Client: A histidine surrounded by methionines stands out at this site on PCu(A)C, a copper chaperone from Betaproteobacteria.

The target sequence is: MISIQRLKLCGLLFTLFCAGAAQAQTVTVRDAWIRGTVQGQSATGAFMELTAKAHARLVAASSPVAGVAEVHNMRMENGVMRMFPVAGIDIPAGRSVKLASGGYHVMLMQLQKPLNAGDKVPLSLTFELADKKRETVELSVEVRDVRGQPVKSHHGH

The starting antibody Fv is: VH: QVQLQQSGAELVRPGTSVKMSCKAAGYTFTDYHMGWIKQRPGHGLEWIGDIDTDDGETNYNEKFKVKATLTADTSSVTAYMQLSSLTSEDSAIYYCTRLYFGEPEYWGQGTLVTVSA VL: DIVMTQSPSSLAMSVGQKVTLSCKSSQSLSNDNPPMYFLAWYQQKPGQSPKMLVYFASDRHSGVPDRFIGSGSGTDFTLTISSVQAEDLADYFCQQSFKLPFTFGAGTKLELK

Folding the sequences together gives this model.
Amino acid sequence: MISIQRLKLCGLLFTLFCAGAAQAQTVTVRDAWIRGTVQGQSATGAFMELTAKAHARLVAASSPVAGVAEVHNMRMENGVMRMFPVAGIDIPAGRSVKLASGGYHVMLMQLQKPLNAGDKVPLSLTFELADKKRETVELSVEVRDVRGQPVKSHHGH
Amino acid sequence: QVQLQQSGAELVRPGTSVKMSCKAAGYTFTDYHMGWIKQRPGHGLEWIGDIDTDDGETNYNEKFKVKATLTADTSSVTAYMQLSSLTSEDSAIYYCTRLYFGEPEYWGQGTLVTVSA
Amino acid sequence: DIVMTQSPSSLAMSVGQKVTLSCKSSQSLSNDNPPMYFLAWYQQKPGQSPKMLVYFASDRHSGVPDRFIGSGSGTDFTLTISSVQAEDLADYFCQQSFKLPFTFGAGTKLELK
Repeated sequence: MISIQRLKLCGLLFTLFCAGAAQAQTVTVRDAWIRGTVQGQSATGAFMELTAKAHARLVAASSPVAGVAEVHNMRMENGVMRMFPVAGIDIPAGRSVKLASGGYHVMLMQLQKPLNAGDKVPLSLTFELADKKRETVELSVEVRDVRGQPVKSHHGH
Repeated sequence: QVQLQQSGAELVRPGTSVKMSCKAAGYTFTDYHMGWIKQRPGHGLEWIGDIDTDDGETNYNEKFKVKATLTADTSSVTAYMQLSSLTSEDSAIYYCTRLYFGEPEYWGQGTLVTVSA
Repeated sequence: DIVMTQSPSSLAMSVGQKVTLSCKSSQSLSNDNPPMYFLAWYQQKPGQSPKMLVYFASDRHSGVPDRFIGSGSGTDFTLTISSVQAEDLADYFCQQSFKLPFTFGAGTKLELK
């Protein structure tokens, strides 16, 4: 008498093995958007909320739409309001860090063409983890209008 | 569209305080700092300060640090400025502005304050 | 404080002429490399709030006509109106947001000749 029930167990183990490999990501990016631009504007920002399962550090950004993409801060330093590149943004374990134009952000510079509302823009974010390993998160980021407002839901085509 | 609706004109006596409001609409209030600017004839435009509407952190022009108090209320989507110990030098139009990378981008219609004995 | 010096204080022009307005800062409005200049230009018509024309020295704000051209670097900045229109008659201010306290120029009044 052949036990047929034992043959189905192999399919279940294969499924669990594939599911386990999909959960390596340490940092979650939420509500990512880029402010749209018109001709005559050479720079814009990418804004988002970052949450990490374990301490991580955003150390680099890139996008094919920008000649230069940098991780920036805008803050008061010794009486000077500065916007400047930073070595990274620390994201403490279990904490949320907001990127906005008045604080930490990703700056997209040397734009060659306008970024139109409703476009999807590739954005690559590189994180350094506590063990010095690097993880890259690849995003397709919505471009909002030139006021920073989302595109309306039924523009259609 | 971005809208900044400021409270109405104020006629007040010296030595009193006034609190004006700036109600925001058409954008996510906590995404931008709110700035405040004074304008008097013959004295041009003066930056007073700004507030991070997300966490309440402020930056002040030292000239106004004792004079002005900036606050924000996310539940009412409103930024406030209180001016204290009013003198005739405080008679001006006061604007709120939404900042983009620290620069005044969109402006309210202004609140006229007149300090009169 | 960074002093912003605008010139001329007033200017009379005919419609269609090219106008160049100067704004000089008492110190550089940029971090080191790469330079990004924290300089903006505003237009104010009588009885109205100021309107942003240019930010980052040379980026035209959305909806501003192409005839408004910001340029400059370091401490020397210009706003050019390539062909003045009647509706351009206003006060023009430059402003720095590089160092506290943020400061404005005294303005240039553009009038019709």

How does it engage?

Consultant: Heavy F101 rests against that histidine, target H105, and target F47, M74, M83 and M107. Numbering runs sequentially along each chain. All structures and binding effects here are model predictions, not experimental findings.

Client: What happens with heavy Y27Q and E105D plus light S58T and L100K?

Consultant: The design scores far below the start, which remains the template. No reliable pose emerges. Heavy E105 originally pairs with target R35, and light L100 lies against target M76. Shortening the acid or putting charge beside methionine could hurt, but neither is tested alone.

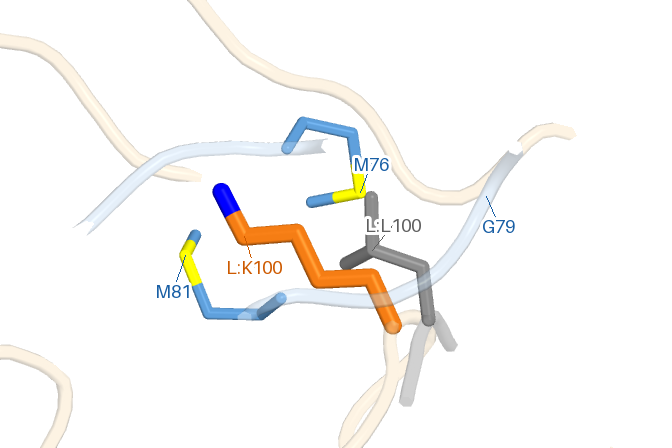
Light L100K overlaid on the earlier pose near target M76, G79 and M81, with the old side chain gray, the new orange and target residues blue. The close-ups each come from a single predicted structure, whose polar contacts are dashed; the text goes by what most predictions agree on, which may be fewer bonds.

Client: And heavy N59Q?

Consultant: Predicted binding is essentially unchanged, so the template stays. Asparagine grazes target M76 and M81, and the longer amide grazes only M76, suggesting a peripheral position.

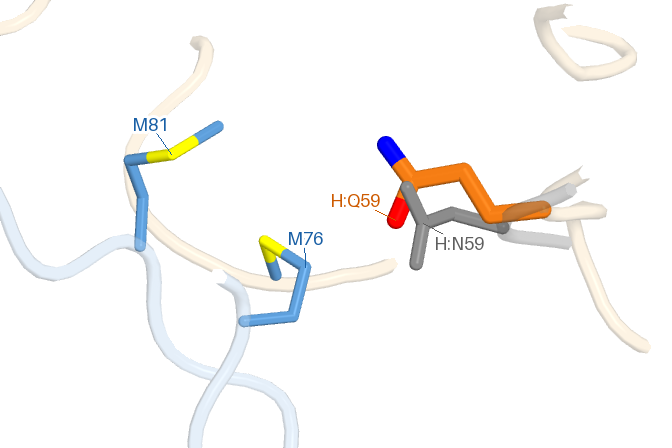
Heavy N59Q near target M76 and M81.

Client: What about heavy H33F?

Consultant: It scores level with the template and is not kept. Phenylalanine sits more closely against target G102 than histidine does, but light M36 and F56 leave target M83. Gains and losses may cancel.

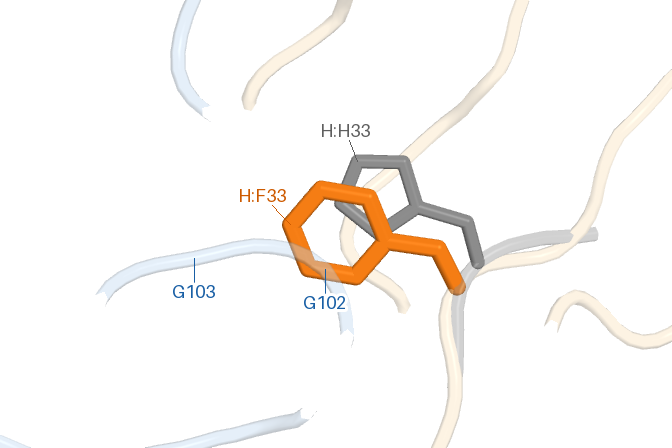
Heavy H33F beside target G102 and G103.

Client: How does light F102N fare?

Consultant: The modelled interface improves, making this the template. Phenylalanine's contact with target M81 disappears, and asparagine finds no steady partner. However, heavy Y100 gains a hydrogen bond to target T44, and light Y55 to target Q41. Removing the ring may let the antibody settle differently.

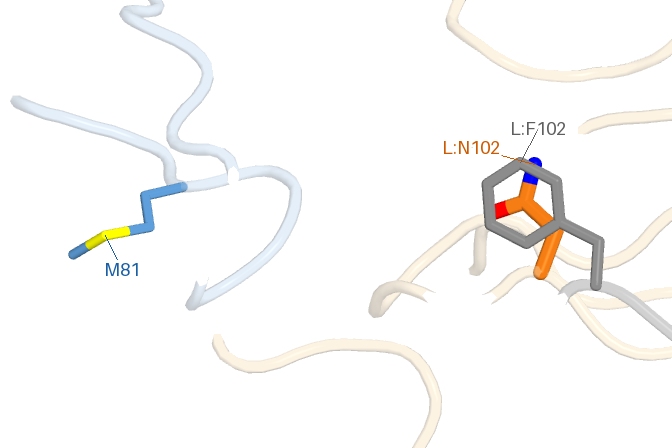
Light F102N near target M81.

Client: Suppose heavy G26A, T28P, T30I and F101E come together?

Consultant: Predicted affinity falls sharply, and the template stands. No dependable pose remains. Glutamate would bring charge into the largely nonpolar pocket around target F47 and M107, while isoleucine lacks the hydroxyl that bonds heavy T30 to target K98. Either could contribute.

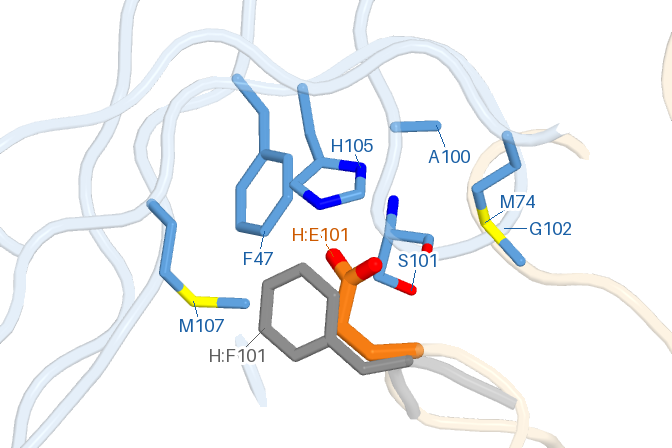
Heavy F101E overlaid on the earlier pose among target F47, H105 and M107.

Client: What of heavy H33P and D52N with light M36I and S62H?

Consultant: Predicted binding is improved, and all four enter the template. Light H62 trades serine's hydrogen bond with target Q41 for packing against target V146 and R147. Heavy N52 reaches target R75, where aspartate had no steady contact. Heavy D54 and D55 now form salt bridges with that arginine, and heavy D50 with target R82. Heavy P33 loses a hydrogen bond but stays against target G102, and light I36 keeps methionine's partners. The charge pairing may help, though no substitution earns individual credit.

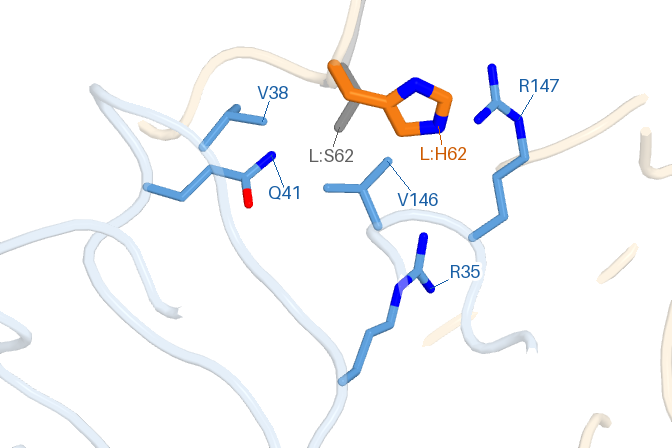
Light S62H near target Q41, V146 and R147.

Client: And heavy Y32E alone?

Consultant: The modelled interface deteriorates, so tyrosine stays. Its ring only brushes target W33, R35 and neighbours, whereas glutamate hydrogen-bonds to target S101. Yet the salt bridges from heavy D50, D54 and D55 vanish, suggesting that tyrosine helps position the heavy chain.

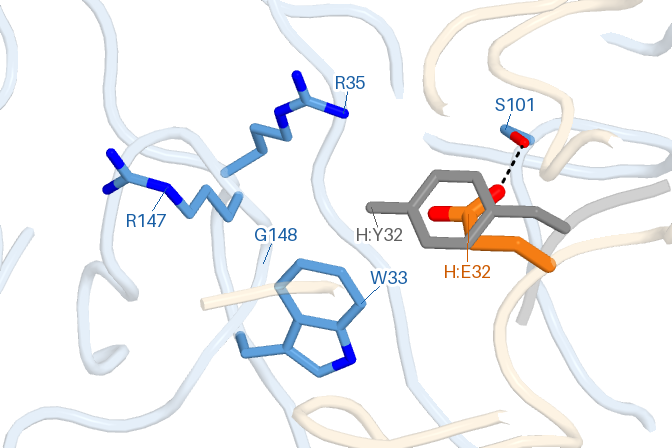
Heavy Y32E among target W33, R35 and S101.

Client: How about heavy F101L and G102P with light D32T and F38L?

Consultant: Predicted affinity rises, and this design becomes the template. Heavy L101 keeps the ring's pocket contacts and adds a backbone hydrogen bond to target S101. Heavy P102 presses against target M74, R82 and M83, which glycine hardly reaches, and may stiffen the loop. Light T32 meets target E70, which plausibly repelled the aspartate, while light L38 retains target M83. The gain belongs to the group.

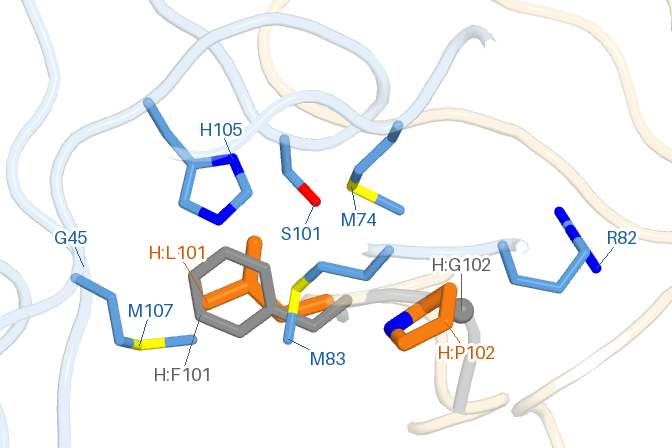
Heavy F101L and G102P against target M74, R82, M83, S101, H105 and M107.

Client: What do heavy N59R and Y106K with light F56M and S58P do?

Consultant: They score below the template and are dropped. Heavy R59 reaches target M76 but brings positive charge near target R82. Heavy K106 loses tyrosine's faint contacts, and light M56 gives up the ring's packing on target A43. Light position 58 stays marginal. Repulsion and lost packing are both plausible causes.

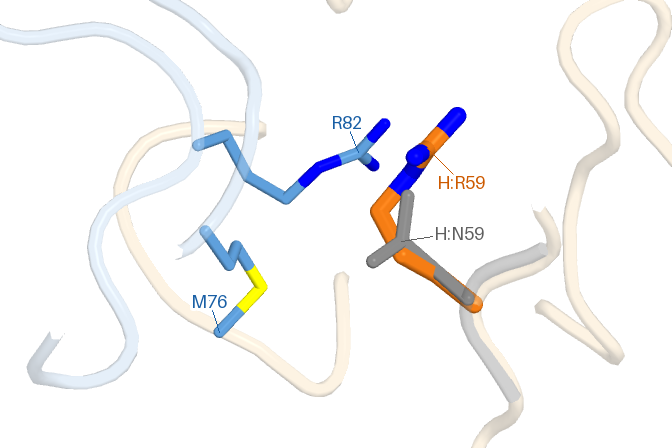
Heavy N59R near target M76 and R82.

Client: And heavy D31Y and L99Y with light N33F and H62S?

Consultant: Predicted binding is reduced, leaving the template in place. Heavy Y31 gains packing on target W33 and a hydrogen bond to the target's own D31, but sacrifices salt bridges with target K98 and R144. Light S62 returns to target Q41, abandoning V146 and R147. The other substitutions change little locally, so those losses may outweigh the new aromatic contact.

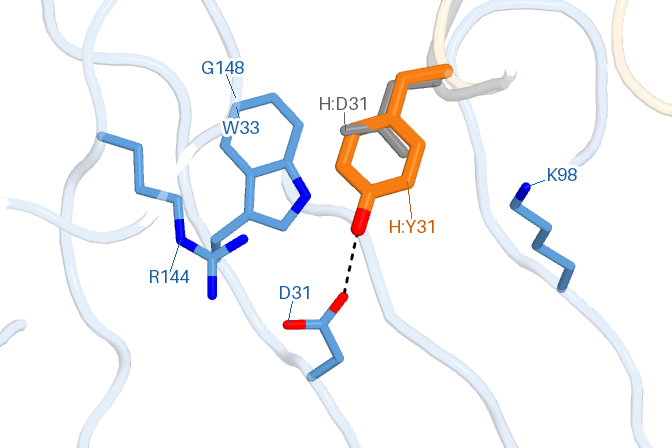
Heavy D31Y among target D31, W33, K98, R144 and G148.

Client: What does light N102V do?

Consultant: Predicted affinity holds steady, and asparagine stays. In this template it hydrogen-bonds to target R82, which valine merely skims. That bond seems dispensable, consistent with the earlier gain coming from removal of the ring.

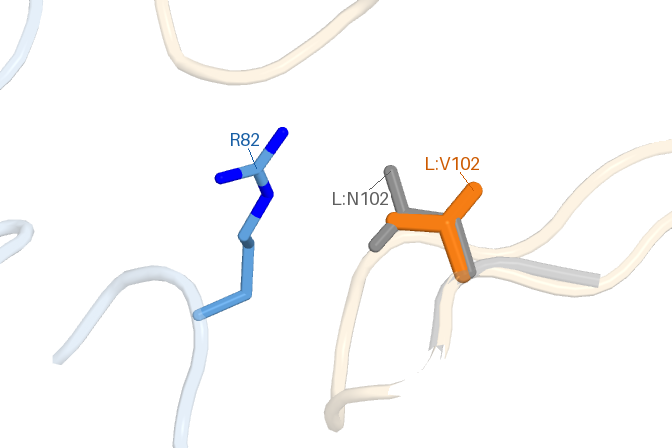
Light N102V beside target R82.

Client: What about heavy P33Q with light F56I, K99M and N102E?

Consultant: The design scores about the same and is not adopted. Light E102 forms a salt bridge with target R82, and light M99 preserves lysine's packing on target V80 and M81. Meanwhile, heavy Q33 loses target S101 and light I56 loosens from target A43, possibly offsetting the bridge.

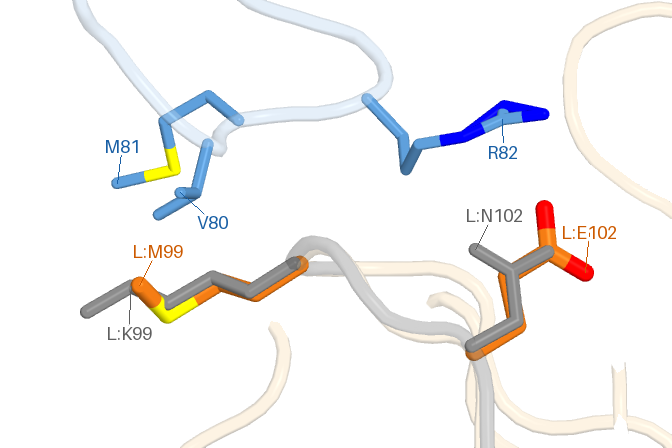
Light K99M and N102E near target V80, M81 and R82.

Client: And heavy Y27Q, D31S and Y100I with light I36P?

Consultant: Predicted binding is greatly reduced, so the template remains. The pose becomes uncertain. Serine cannot reproduce heavy D31's salt bridges. Isoleucine lacks both the ring that heavy Y100 lays against target R35 and F47 and its hydroxyl for the target G45 backbone. Proline might disturb light I36's contact with target M109. The effects cannot be separated.

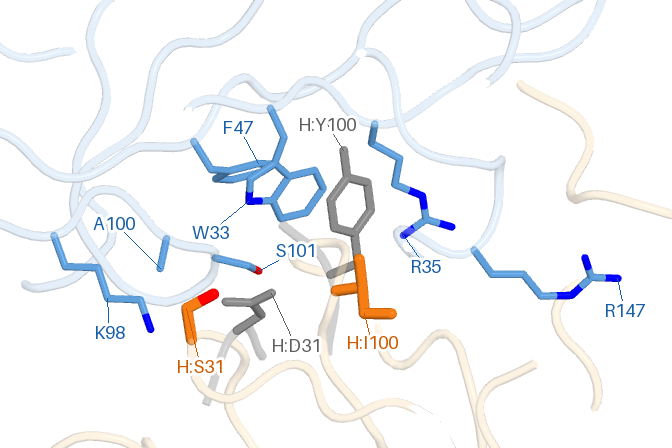
Heavy Y100I and D31S overlaid on the earlier pose near target W33, R35, F47 and K98.

Client: How do heavy Y32R, N52D and P102G with light P34L fare?

Consultant: The modelled interface deteriorates markedly, and none is kept. Heavy R32 puts like charge beside target R35, and heavy G102 surrenders proline's packing. Light L34 shifts from target V68, M109 and Q110 to P85. Heavy D52 does pair with target R75, but heavy D54 loses that partner, so a new salt bridge need not be a net gain.

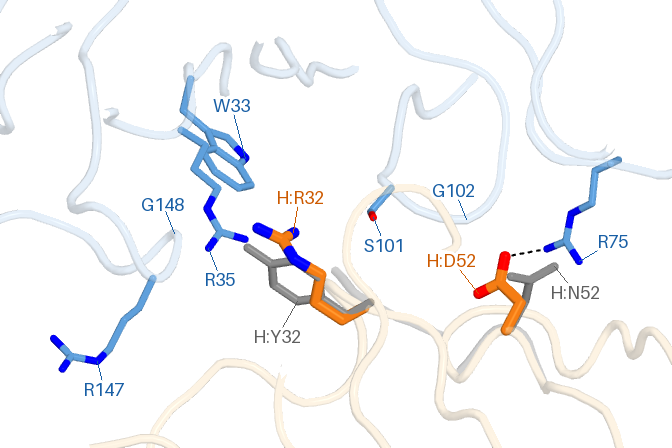
Heavy Y32R and N52D near target W33, R35, R75 and S101.

Client: And heavy P33Y and N52T with light S97Y and K99G?

Consultant: Predicted affinity falls, and the template holds. Heavy Y33 spreads over target A100, G102 and G103, but heavy T52 loses target R75, and the bridges from heavy D50, D54 and D55 disappear. Light G99 loosens from target V80 and M81, and light Y97 finds no stable partner. The added packing apparently cannot compensate.

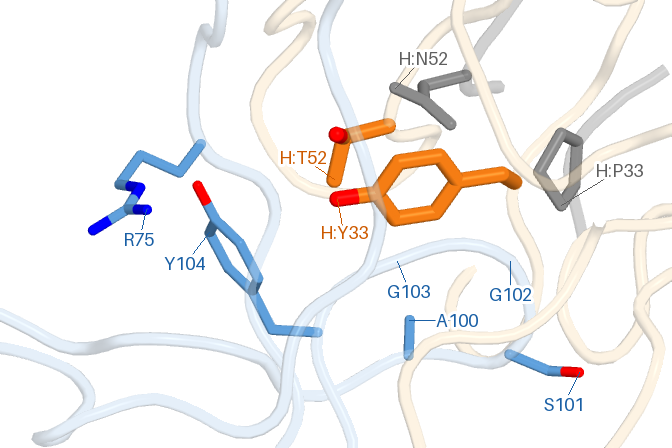
Heavy P33Y and N52T near target R75, A100, G102 and G103.

Client: Which design is best overall?

Consultant: The template carrying heavy H33P, D52N, F101L and G102P with light D32T, M36I, F38L, S62H and F102N. It scores far above the start, with a confidently modelled interface.

Its sequence is: VH: QVQLQQSGAELVRPGTSVKMSCKAAGYTFTDYPMGWIKQRPGHGLEWIGDINTDDGETNYNEKFKVKATLTADTSSVTAYMQLSSLTSEDSAIYYCTRLYLPEPEYWGQGTLVTVSA VL: DIVMTQSPSSLAMSVGQKVTLSCKSSQSLSNTNPPIYLLAWYQQKPGQSPKMLVYFASDRHHGVPDRFIGSGSGTDFTLTISSVQAEDLADYFCQQSFKLPNTFGAGTKLELK

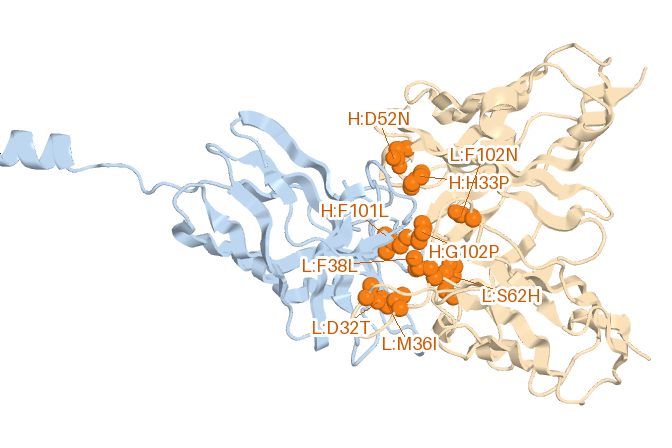
The final complex, with the target pale blue, the binder pale orange and side chains differing from the start as orange spheres.

Client: What does this target want from a binder?

Consultant: The predictions favor a nonpolar centre with acidic flanks. Heavy L101 fills the pocket at target F47, M83, H105 and M107, supported by aromatic heavy Y100 and compact heavy P102. Light P34, I36 and L38 cover the neighbouring methionine-rich surface. Acids at heavy 31, 50, 54, 55, 57 and 105 meet target K98, R144, R82, R75 and R35. Light Y55 and D59 hydrogen-bond to target Q41 and S42.

They disfavor glutamate in place of heavy Y32 and phenylalanine at light 102. With less certainty, because the evidence comes from combined substitutions, they argue against charge in the pocket, positive side chains near the target's arginines, and giving up heavy D31, Y100 or P102.